The surface that the binder covers on this acyl-CoA dehydrogenase from an Acidimicrobiales bacterium is built from helices and loops, with acidic side chains lying beside hydrophobic ones. Every structure and effect described here is computed, and none rests on a binding measurement.

Target sequence: MSEHDMHLHRDLRMQTRDFAERISGPMVAKAAVVDGLLDLRNLGRGRDLGLELTVDEMLEEMPAGRQISSEWWMNCLNTVADHANFLAAGYPAAIPALAS

Starting binder sequence: MDLEKLKEEVKGKIPEEKKEILDEVVRKIKEGFSDDPDELKKLVKKGKIILRASRGVKSKLGKQFRFFLAEIIAKLRRLIKELEQ

The binder's third helix faces the target's acidic stretch around Glu57 and Glu61, while its fourth runs across the target's Leu49, Leu53, Phe86 and Tyr91. Each design makes one edit to the parent, meaning the best binder so far.

Glu71Gln alters a fourth-helix residue that hydrogen-bonds to the target's Gly50 backbone, rests against Gly50 and Ala93, and lies near the like charge of Asp48. When it is introduced, the predicted complex is tighter. Glutamine keeps those contacts and adds a hydrogen bond to Asp48, so a repulsion has probably become an attraction. This design becomes the parent.

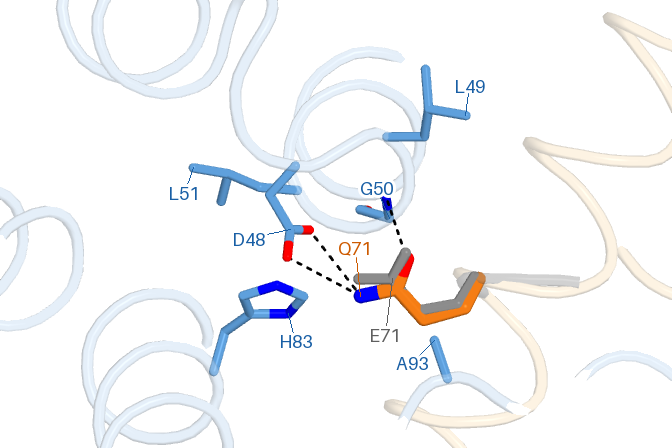
Glu71Gln near the target's Asp48, Gly50 and Ala93, with the old side chain gray, the new one orange and target residues blue. Each close-up shows one of several predicted models, with close polar atoms joined by dashes; some don't hold up in repeat predictions, and the text doesn't count them.

Gln71Met replaces the amide that now bonds to the target's Asp48 and Gly50. What it produces is much weaker predicted binding. No reliable binding position emerges, plausibly because methionine cannot donate hydrogen bonds. Gln71 stays.

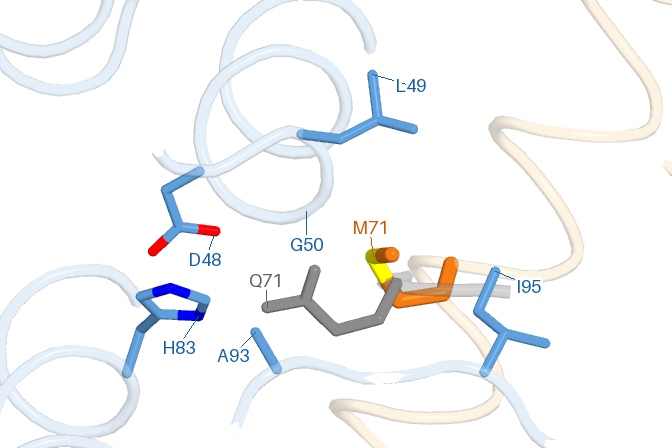
Gln71Met with the target's Asp48, Leu49, Gly50 and Ala93.

Lys60Pro changes a fourth-helix residue that only grazes the target's Phe86. Binding under this edit is predicted to be preserved. Proline grazes Phe86 too, suggesting that the lysine contributes little. The parent is unchanged.

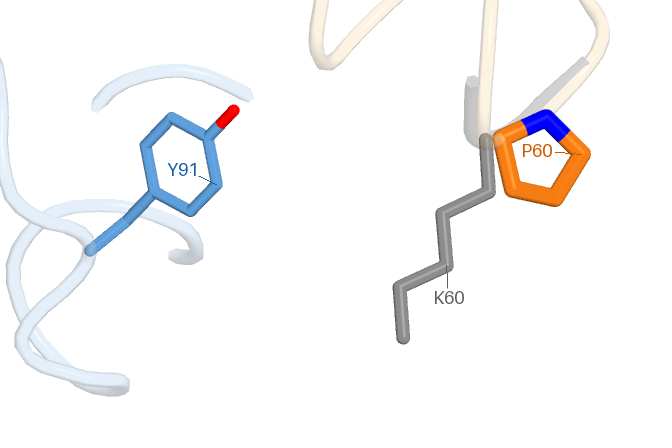
Lys60Pro with the target's Tyr91.

Phe67Val removes a fourth-helix ring nestled among the target's His83, Phe86, Leu87 and Tyr91. The variant's engagement with the target likely fades sharply. Valine no longer reaches Leu87 or Tyr91, and packing is also lost farther along the helix. It seems too small for this site, and Phe67 stays.

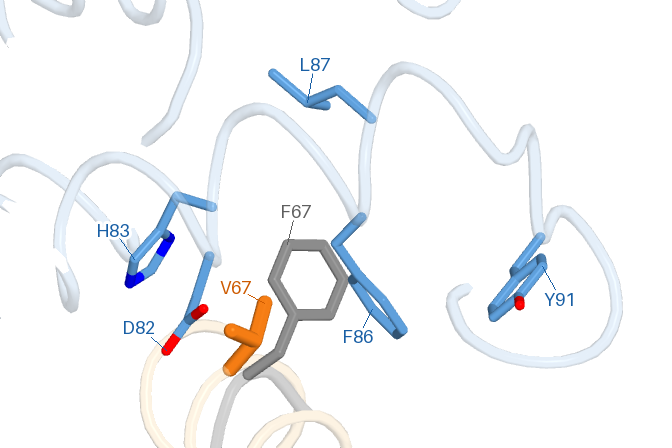
Phe67Val among the target's His83, Phe86, Leu87 and Tyr91.

Gln64Leu, a helical turn earlier, changes a polar residue lying against the target's Phe86 and Tyr91. With this edit, the modelled complex is tighter. Leucine touches the same rings, and its hydrocarbon side chain probably suits them better than an amide does. Although the binder's Leu79 loses the target's Leu98, this design becomes the parent.

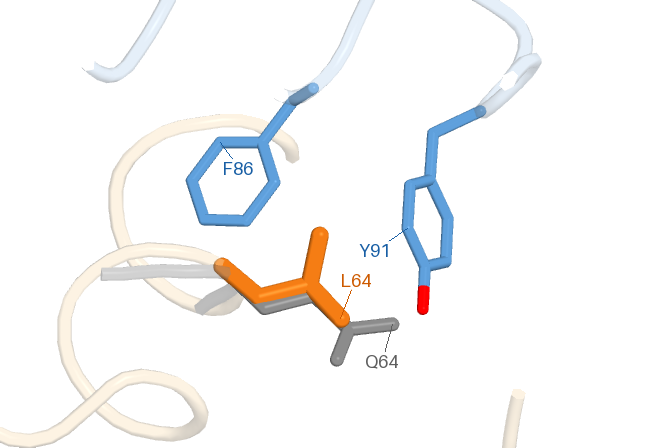
Gln64Leu beside the target's Phe86 and Tyr91.

Phe67Trp enlarges the ring held by the target's His83, Phe86, Leu87 and Tyr91. The result is far weaker predicted binding. Tryptophan gains a hydrogen bond to His83 but loses Leu87, and the binder's third helix loses packing against the target's Glu57 and Glu61. The bigger ring may not seat properly, so the edit is dropped.

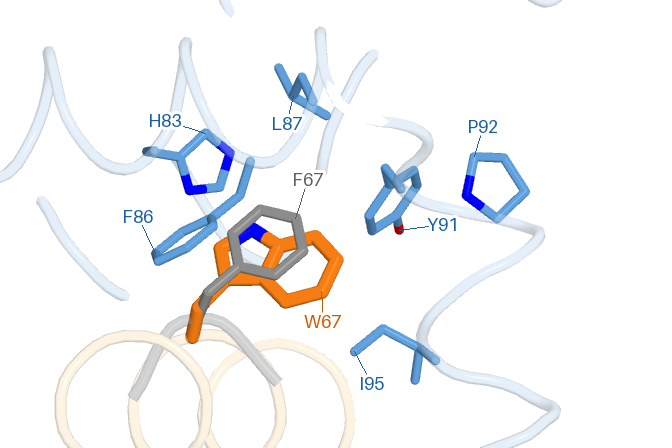
Phe67Trp among the target's His83, Phe86, Leu87 and Tyr91.

Ala70Pro changes a small residue in the middle of the fourth helix, just brushing the target's Gly50, Leu53 and Thr54. Predicted binding under this edit is severely impaired. Proline presses on Gly50, the binder shifts, and its Gln71 loses its hydrogen bonds to the target. There may be little room here, and proline also tends to distort helices. Ala70 stays.

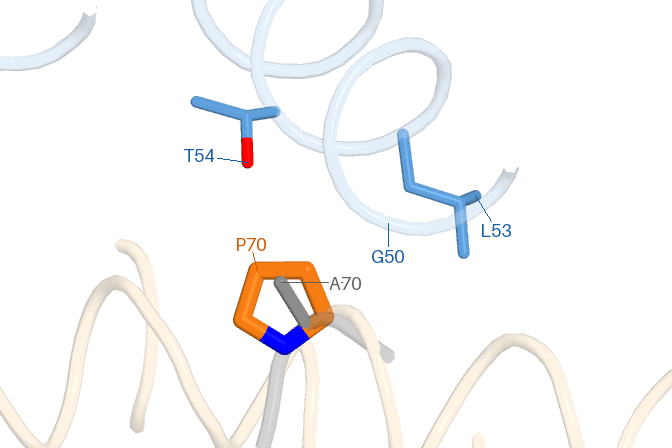
Ala70Pro facing the target's Gly50, Leu53 and Thr54.

Phe68Tyr adds a hydroxyl to a fourth-helix ring resting on the target's Tyr91. This variant's engagement is expected to remain steady. Tyrosine only skims Tyr91 and Pro92, and its hydroxyl apparently offers no advantage. The parent is unchanged.

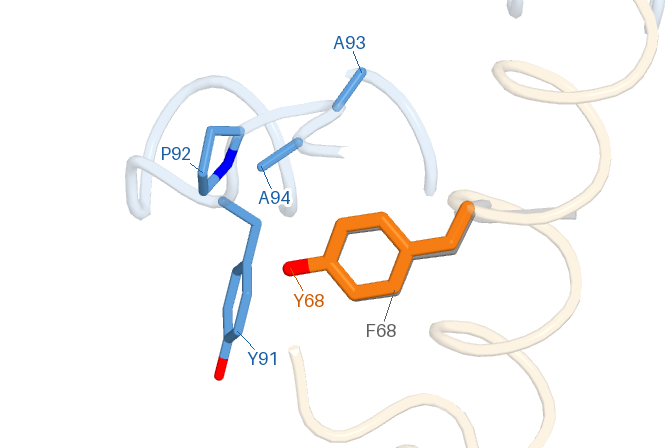
Phe68Tyr near the target's Tyr91 and Pro92.

Lys48Tyr replaces a third-helix lysine that lies against the target's Glu57 and forms a salt bridge with it. When it is introduced, the predicted complex is much weaker. The binder finds no convincing placement, possibly because a neutral ring cannot replace the charge pairing. Lys48 stays.

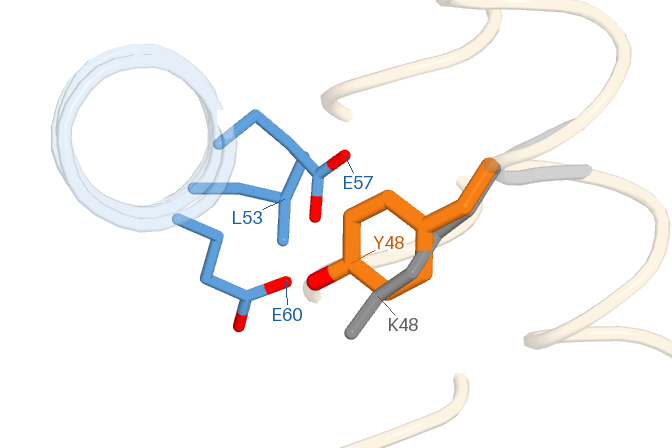
Lys48Tyr, laid onto the parent's pose, with the target's Leu53, Glu57 and Glu60.

Phe68His puts a smaller, more polar ring in place of the one on the target's Tyr91. What it produces is tighter predicted binding. Histidine still leans on Tyr91, while the binder's Arg78 loses the target's Leu49, so the contacts do not explain the gain. This design becomes the parent.

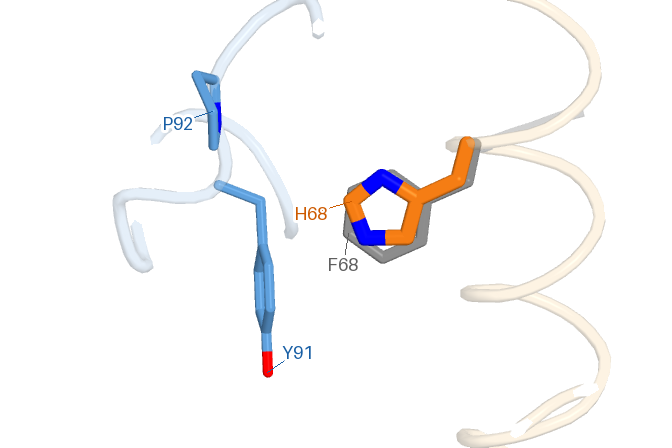
Phe68His beside the target's Tyr91 and Pro92.

Lys63Gly removes a fourth-helix side chain that lies along the target's Asp82 and Phe86 and makes a salt bridge with Asp82. Modelled binding is greatly impaired. Glycine retains only a faint touch on Phe86. Lost charge pairing and packing probably both matter, and glycine may loosen the helix as well. Lys63 stays.

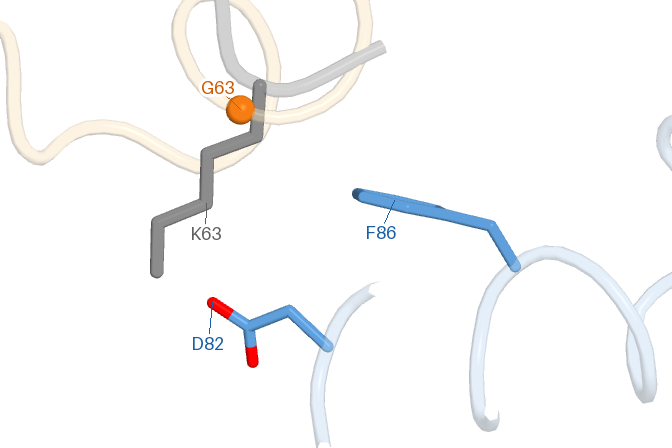
Lys63Gly opposite the target's Asp82 and Phe86.

Ala74Ile enlarges a fourth-helix residue tucked against the target's Leu49 and Leu53. The variant's engagement likely falls away steeply. No dependable arrangement of the complex is found. Even among hydrophobic neighbours, a branched side chain may be too bulky where a methyl group already makes contact. Ala74 stays.

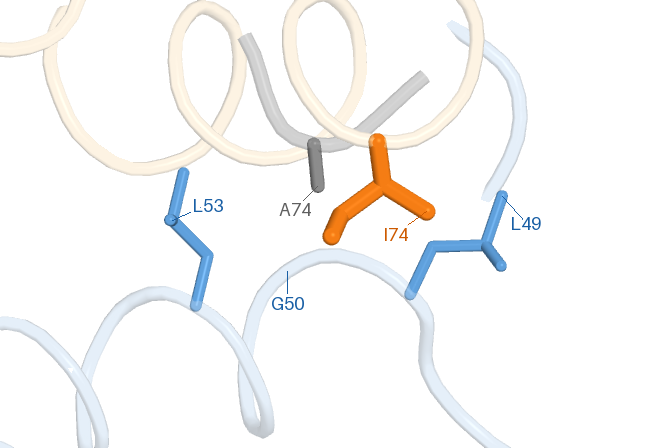
Ala74Ile against the target's Leu49, Gly50 and Leu53.

Ala70Arg puts a long, charged side chain where alanine brushes the target's Gly50, Leu53 and Thr54. With it, the computed complex is far weaker. Arginine makes only glancing contacts with those residues and Thr79. The binder shifts, gaining contacts at the target's Pro96 and Ala99 but losing the salt bridge from its own Lys48 to the target's Glu57. As with proline, limited room is a plausible cause, and the edit is dropped.

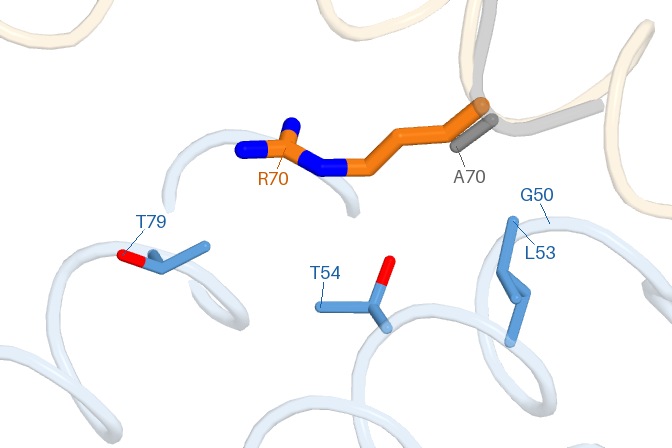
Ala70Arg with the target's Gly50, Leu53, Thr54 and Thr79.

Phe67Met substitutes a flexible chain for the ring that, in this parent, touches the target's His83, Phe86, Leu87, Tyr91 and Pro92. It yields much weaker predicted binding. Methionine keeps all of these except Tyr91. Taken with valine and tryptophan, this suggests that the site needs phenylalanine's particular shape, as neither substitute chain nor larger ring reaches both Leu87 and Tyr91. Phe67 stays.

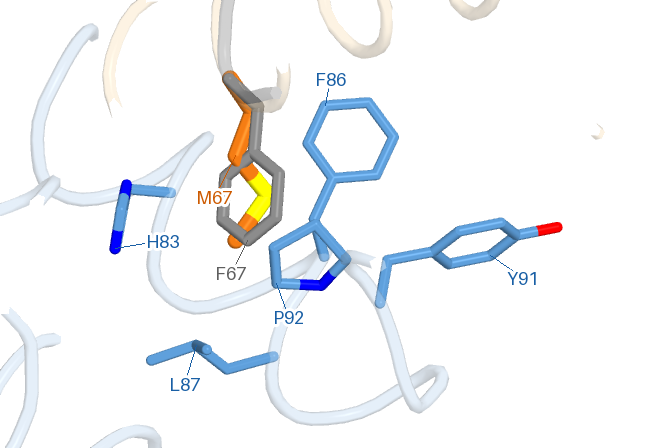
Phe67Met among the target's His83, Phe86, Leu87, Tyr91 and Pro92.

Lys75Phe changes a fourth-helix residue now in only marginal contact with the target's Leu49 and Ala94. Binding is predicted to be preserved. The ring skims those residues and Leu98, apparently without burying enough surface to help. The parent is unchanged.

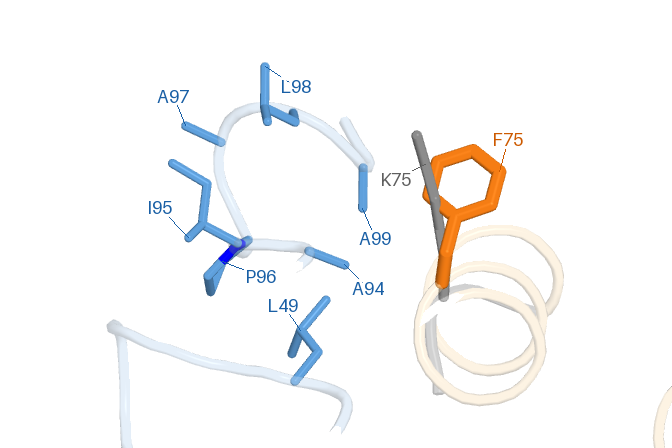
Lys75Phe near the target's Leu49, Ala94 and Leu98.

Arg55Leu replaces a third-helix arginine that forms a salt bridge with the target's Glu61. This variant's engagement likely fades considerably. Leucine touches Glu61 but cannot pair with its charge. The binder shifts, gaining some contacts elsewhere while its Gln71 and Arg77 lose packing on the target's Gly50 and Leu53, respectively. The salt bridge may help hold the binder in register, and Arg55 stays.

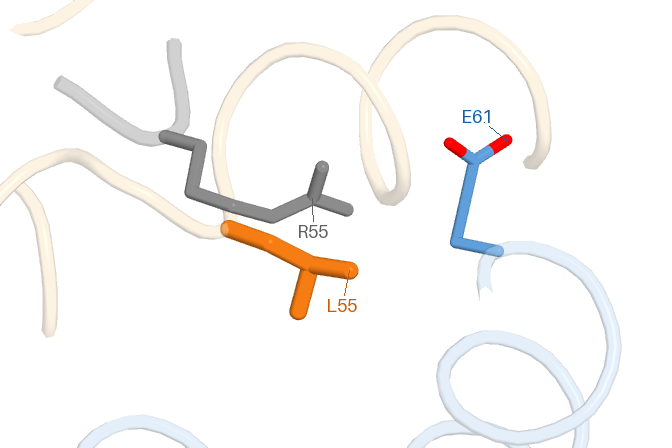
Arg55Leu opposite the target's Glu61.

The best design overall carries Glu71Gln, Gln64Leu and Phe68His. It is predicted to bind far better than the starting binder, and its interface is modelled with confidence.

Final binder sequence: MDLEKLKEEVKGKIPEEKKEILDEVVRKIKEGFSDDPDELKKLVKKGKIILRASRGVKSKLGKLFRFHLAQIIAKLRRLIKELEQ

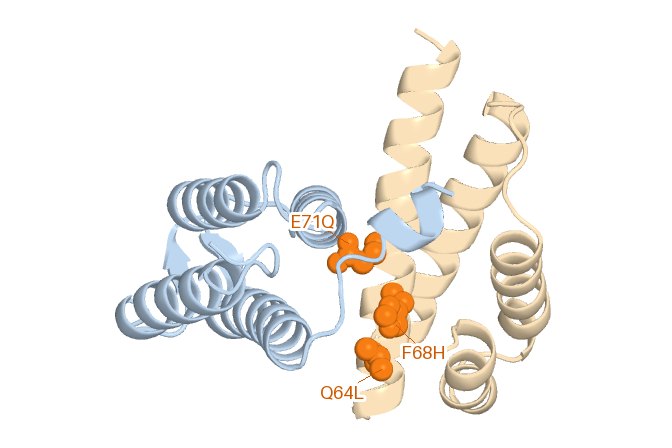
The whole final complex, with the target pale blue, the binder pale orange and side chains that differ from the start as orange spheres.

Against this target, the predictions favor a hydrophobic center flanked by positive charges. Phe67 should fill the site lined by the target's His83, Phe86, Leu87 and Tyr91, supported by leucine at binder position 64 and histidine at 68. Position 71 does best with a neutral amide that can hydrogen-bond to the target's Asp48 and Gly50 backbone. The binder's Lys48, Arg55 and Lys63 should keep their salt bridges to the target's Glu57, Glu61 and Asp82, respectively, and alanine suits binder positions 70 and 74, where the helix passes close to the target's Leu53.

Binder positions 60 and 75 tolerate the substitutions tried. The predictions argue against enlarging either alanine, replacing Phe67, putting an acidic or nonpolar side chain at 71, or giving up those salt bridges.